# Single substitutions in a minibinder against a DUF4145 domain-containing protein

The surface covered by the binder was a set of helices on a DUF4145 domain-containing protein from Pseudomonadota, where nonpolar side chains lay among charged and polar ones. The binder was a 63-residue miniprotein that met this surface with two helices.

Target sequence: MTDLREQYRATTLRILGNFQLLEFALKAYIGRCYKIIHSRVGGTILFDYSEKDVEDQPLGRLLGLFAKLNTNTELIARLRKLQTERNHIAHRSLLIAMSAAYDRGAVEDKYIEYVDLEDELVECLQGLIEENRQPKLRGQSAA

Starting binder sequence: MSKLSARQKRINMLIAKSKFFIEISSFLIKYYKEDGSDFAKEAFITIKGIKKYYQEFLKELLQ

The predicted pose of the binder on its target:
């Protein structure tokens, strides 16, 4: 069981799945914010929100929406760095899938990078879930 | 004074991360299940798949 190549593939799939969790957490936050806005203003002015506003949006667009709805600038900056890393991983995964040649040195270097990336993903997901739980989504609850 | 090999230290870290991602997946599953929209149904299915992957991975790591 060898495995460095198989470990690399498994780790890559894990990280891409973790980014999907991140995207779902962002979509949950944005959707909840829009439902709150609709609940507060729907009897006064038209607020036409659709689930399609977030449904198939790429991570970059989700972060743009999140930044308009949340003031945690440190979390936003860390998430934007993760977006850059996600784009690089998707590209590298395609190149590896198209290549028949196995380059152990390159795979080992990327595997080490992915350990650090998983740690950052854990921390950012924790922060985003905390934003999802906190009453500060309601804007006026700070008073 | 643990004499854990680098491999065992890596396995222990993967165990901890897997448990965390299972927990986060469970949180998101509950959230999207309560939403009830068509989008939430797709999210629910995808997140369940991710959770199942980590549950199987965790079992392998604990062997």

All structures and effects on binding described here were computed, not measured. Each candidate was compared with the parent sequence, meaning the best design up to that point.

1. F39H changed a helix 2 phenylalanine that rested against target K27 and E55. Predicted affinity was essentially unchanged, and the parent sequence was kept. Histidine retained the contact with E55 but not K27, suggesting that the latter contributed little.

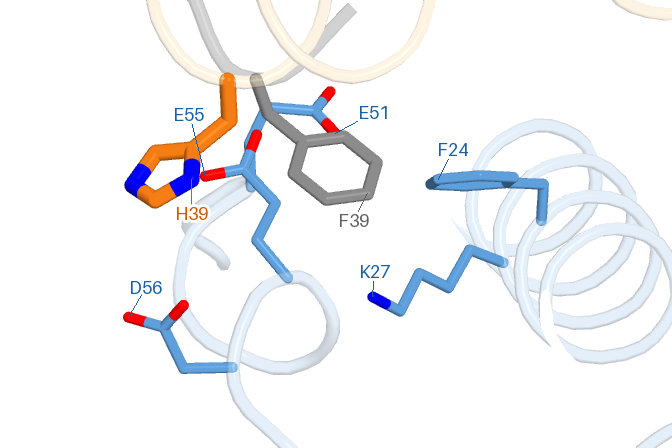
F39H is shown near target K27 and E55, with the old side chain in gray, the new one in orange and target residues in blue. Throughout, dashed lines are the polar contacts of just the one model drawn; the discussion ignores those that don't recur across predictions.

2. S37T added a methyl group to a loop serine that only grazed target E51. The candidate ranked about level with the parent and was set aside. Threonine brushed target E55 instead, and binder E42 no longer lay near that like charge. Such marginal contacts probably carried little weight.

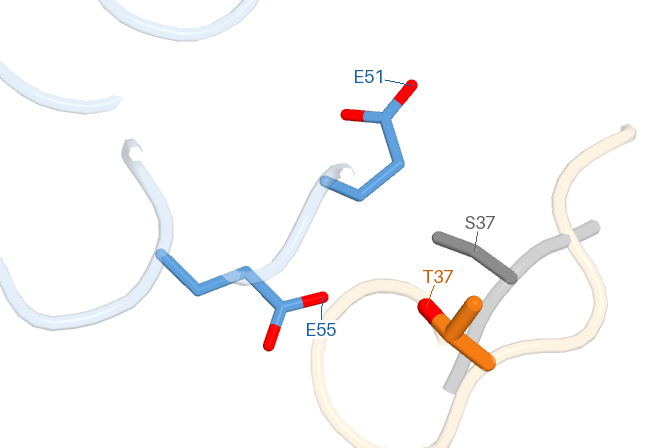
S37T is shown with target E51 and E55.

3. L14P replaced a helix 1 leucine in faint contact with target R14 and E118. Predicted affinity fell, so leucine stayed. Proline made no steady contact with the target, and binder F57 lost its packing against R14. Because proline lacks a backbone amide hydrogen, it may have distorted the helix.

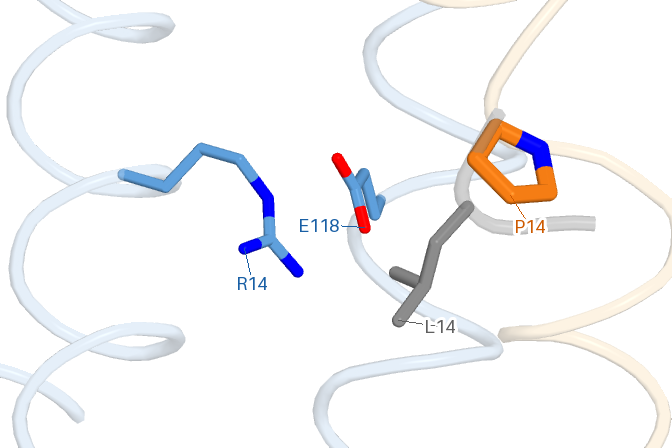
L14P is shown with target R14 and E118.

4. L28K put lysine in place of a helix 1 leucine that lay against target L21 and A25. This candidate ranked far worse and was dropped. It could not be placed on the target with confidence, so its contacts were unknown. Burying a charge against nonpolar residues was one plausible cost.

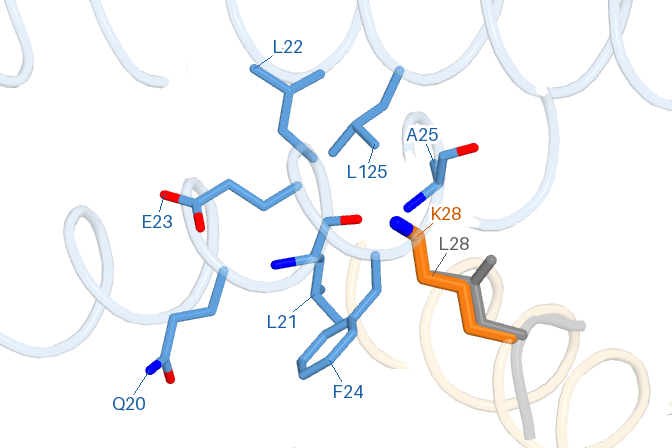
L28K is overlaid on the parent's pose, near target L21, F24 and A25.

5. L28W exchanged the same leucine, beside target L21 and A25, for a large aromatic residue. The variant was predicted to bind more weakly and was not kept. Tryptophan held on to A25 and reached target A28, L128, I129 and N132, but lost target L21. Its broader contact apparently did not make up for the fit of leucine.

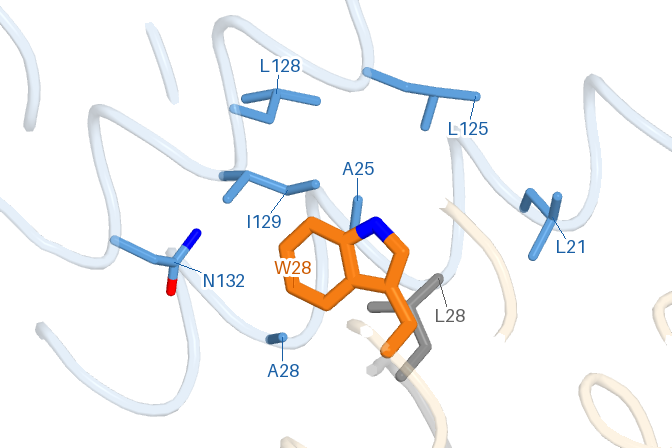
L28W is shown among target L21, A25, A28, L128, I129 and N132.

6. L28M presented target L21 and A25 with an unbranched nonpolar side chain close to leucine in size. Predicted affinity was far lower, and L28 remained. No reliable bound arrangement emerged, so contacts could not explain the loss. Taken together, the substitutions here suggested that the site depended on leucine's shape as well as its hydrophobicity.

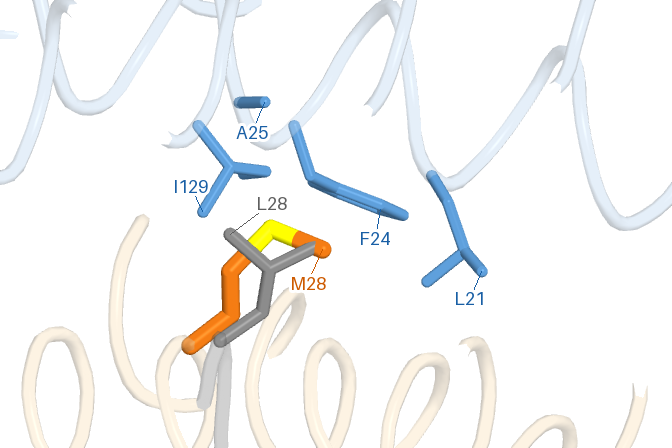
L28M is shown with target L21, F24, A25 and I129.

7. K17R altered a helix 1 lysine that formed salt bridges with target E118 and D119, leaned on E118 and hydrogen-bonded to the backbone of target V115. The ranking hardly moved, and the parent stood. Arginine preserved the salt bridges and reached target V122, but the V115 bond disappeared, as did hydrogen bonds from binder Y31 and Y32 to the backbone of target A28. Gains and losses may have cancelled.

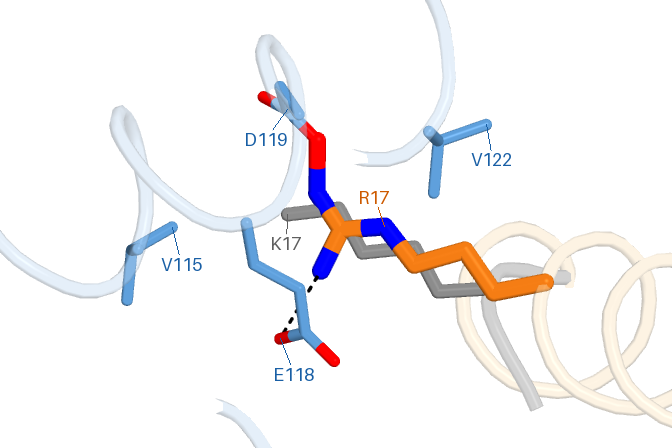
K17R is shown with target V115, E118, D119 and V122.

8. K17Q removed the charge from that lysine, the partner of target V115, E118 and D119. Predicted affinity rose, and the candidate became the parent sequence. Glutamine gave up the salt bridges, hydrogen-bonded to D119 and lay against target V122. Binder E42 also ceased to sit near target E55, although the same change had brought no benefit with S37T. A neutral amide may have been cheaper to strip of water than lysine or arginine while still supplying a polar partner.

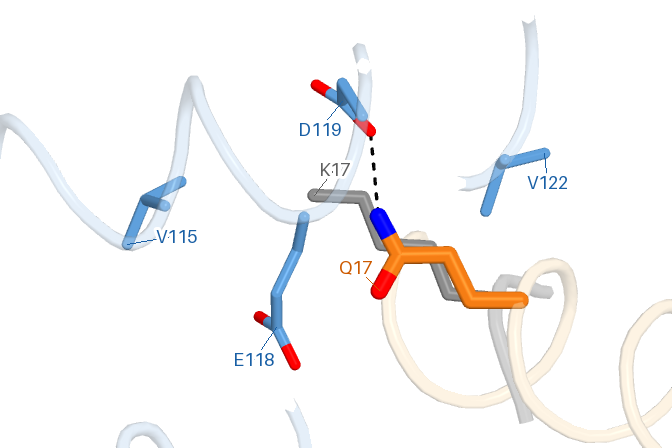
K17Q is shown with target V115, E118, D119 and V122.

9. D35V replaced a helix 1 aspartate that formed a salt bridge with target K35 and sat close to the negatively charged target E51. The substitution was computed to be favorable and was carried forward. Valine rested against E51, binder Y31 gained contact with target R32, and binder S37 hydrogen-bonded to target E55. Meanwhile, binder R10 lost its hydrogen bond to target Y111, and binder M13 its contact with target V115. Relief of charge repulsion, with the new contacts nearby, probably outweighed these losses and that of the salt bridge.

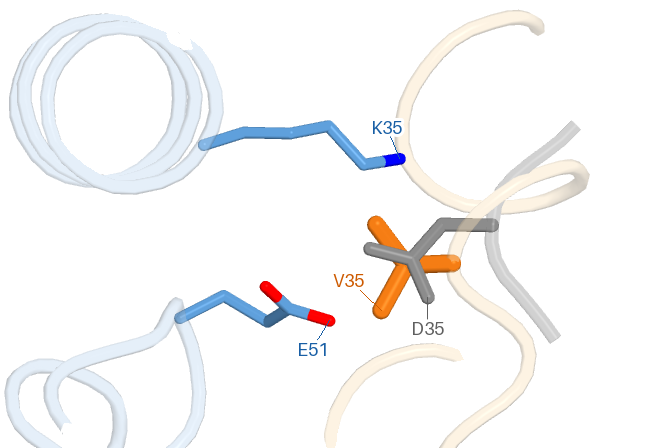
D35V is shown with target K35 and E51.

10. F21L shrank a helix 1 side chain that, in the current parent, touched target N18, L21, V122 and L125. The candidate was predicted to bind more tightly and became the new parent. Leucine kept only the N18 contact, while binder R10 gained a salt bridge to target D119. The reduced packing did not itself explain the gain, though removing the ring may have let the helix settle more comfortably.

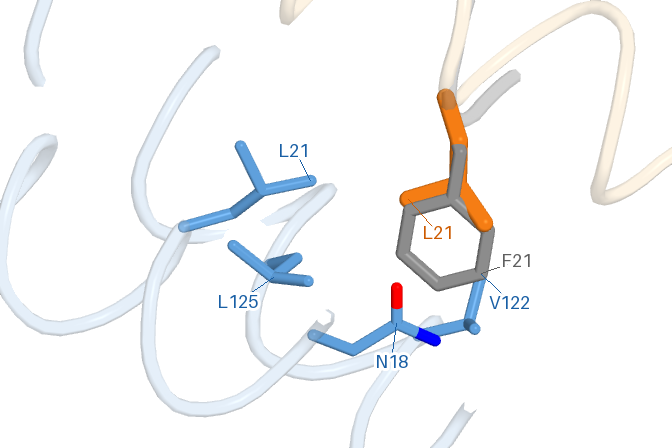
F21L is shown with target N18, L21, V122 and L125.

11. I24N placed a polar amide in helix 1 where isoleucine had contacted target L125 and I129. Predicted affinity stayed about the same, and isoleucine was retained. Asparagine still touched I129, binder L28 now reached it too, and binder F27 met target R133. These neighbors may have compensated for the lost L125 contact.

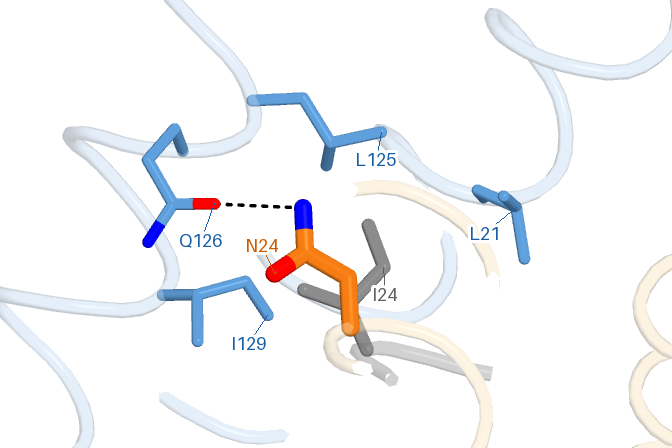
I24N is shown with target L21, L125, Q126 and I129.

12. I50K introduced a charge at a helix 2 position lying over target G17 and L21. It ranked neither better nor worse and was not adopted. Lysine maintained those contacts and added packing and a hydrogen bond with target Q20. Its hydrocarbon stem probably stood in for isoleucine while its tip found a polar partner.

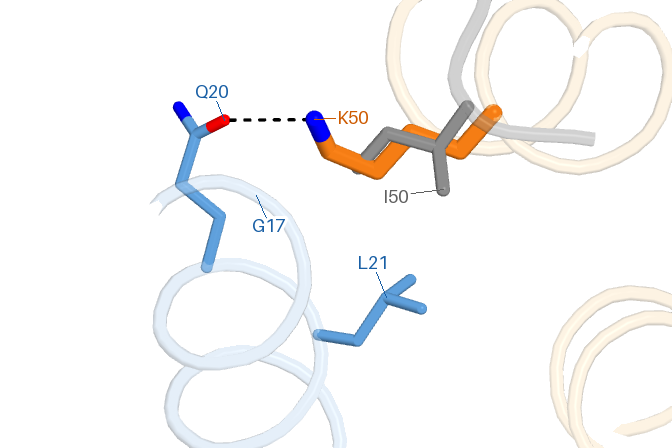
I50K is shown with target G17, Q20 and L21.

13. F39N removed the helix 2 ring that by now contacted target F24 as well as K27 and E55. The substitution was computed to be roughly neutral, leaving the parent unchanged. Asparagine touched and hydrogen-bonded to E55 alone, and a salt bridge between binder E23 and target R133 was lost. The new hydrogen bond may have offset the missing interactions.

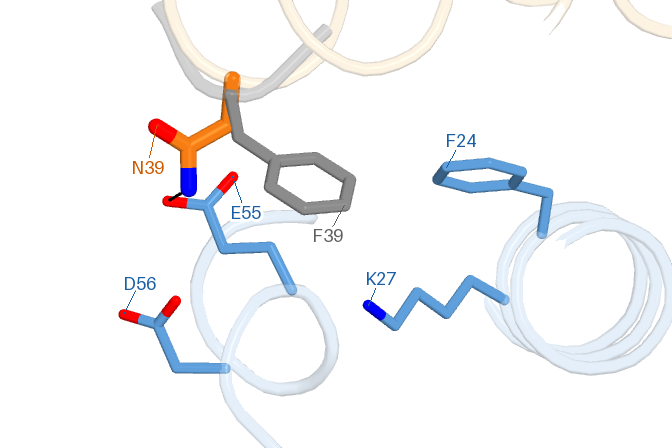
F39N is shown with target F24, K27, E55 and D56.

14. F39H was made again, now in the parent carrying K17Q + D35V + F21L, where the phenylalanine met target F24, K27 and E55. Predicted affinity held steady, and F39 stayed. Like asparagine, histidine lay against E55 and hydrogen-bonded to it. Polar contact and aromatic packing seemed about equally useful here.

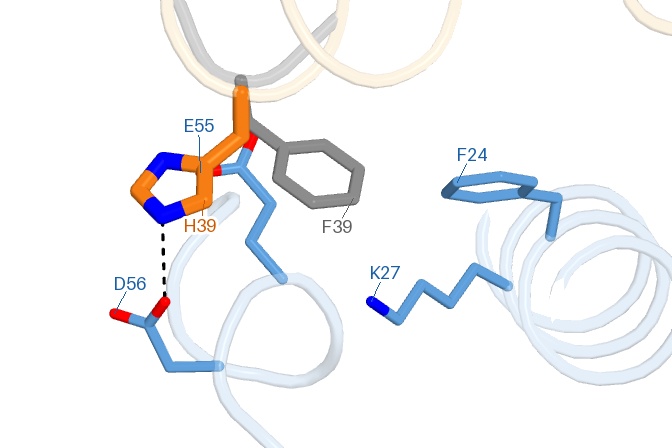
F39H is shown with target F24, K27, E55 and D56.

15. V35A trimmed the helix 1 valine that rested on target E51. The two sequences ranked about equally, so valine was kept. Alanine scarcely reached E51, which suggested that the earlier gain at this position owed more to removing aspartate than to valine's packing.

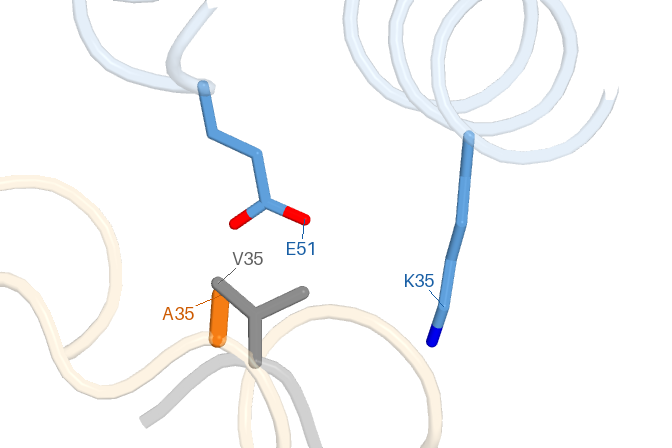
V35A is shown with target K35 and E51.

16. Y53F deleted the hydroxyl from a helix 2 tyrosine lying against target R14. There was no clear shift in predicted affinity, and tyrosine remained. Phenylalanine made the same contact, so the hydroxyl appeared dispensable.

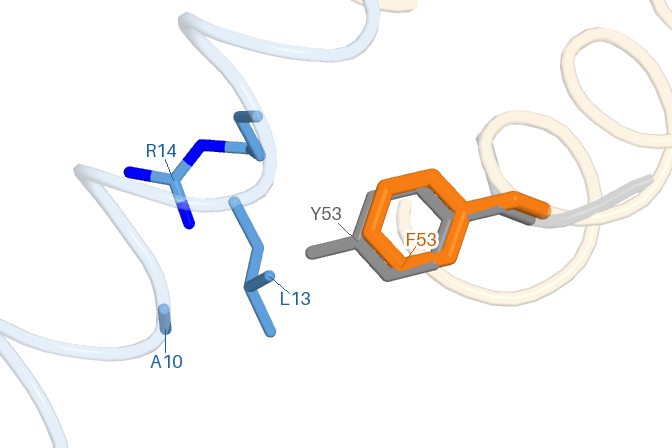
Y53F is shown with target A10, L13 and R14.

The best design of the series carried K17Q + F21L + D35V. It ranked far better than the starting sequence, and its interface was predicted with confidence.

Final binder sequence: MSKLSARQKRINMLIAQSKFLIEISSFLIKYYKEVGSDFAKEAFITIKGIKKYYQEFLKELLQ

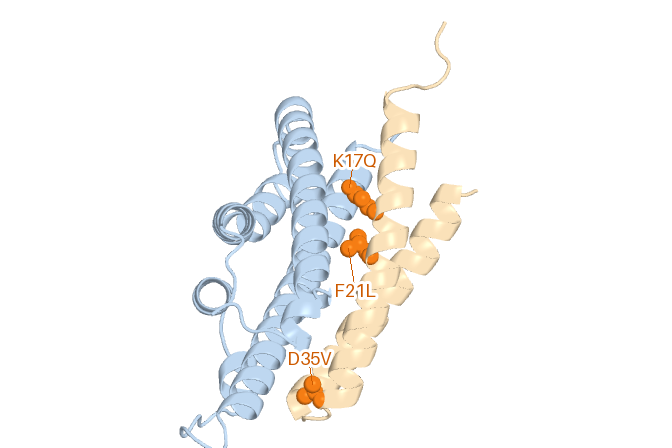
The whole final complex is shown with the target in pale blue, the binder in pale orange and the side chains that differ from the start as orange spheres.

For this target, the predictions favored a largely nonpolar face spread over both binder helices. On helix 1, F20, I24 and F27 covered the target stretch containing V122, L125 and I129, while L28 and Y32 met target F24. On helix 2, A43, T46, I47 and I50 covered target F24, L21 and G17, and the rings of Y53, Y54 and F57 lay against target R14. Most of these positions were never varied, so their roles rested on modelled contacts alone.

Among the binder positions tested, the predictions most strongly favored leucine at 28. They also preferred neutral glutamine to a positive residue at 17, despite the acidic target residues nearby, leucine to phenylalanine at 21, and a small uncharged side chain at 35. Positions 24, 37, 39, 50 and 53 tolerated the alternatives tried without gaining from them. The choices to avoid, by these predictions, were lysine, methionine or tryptophan at 28, proline within helix 1 at 14, and aspartate at 35 beside target E51.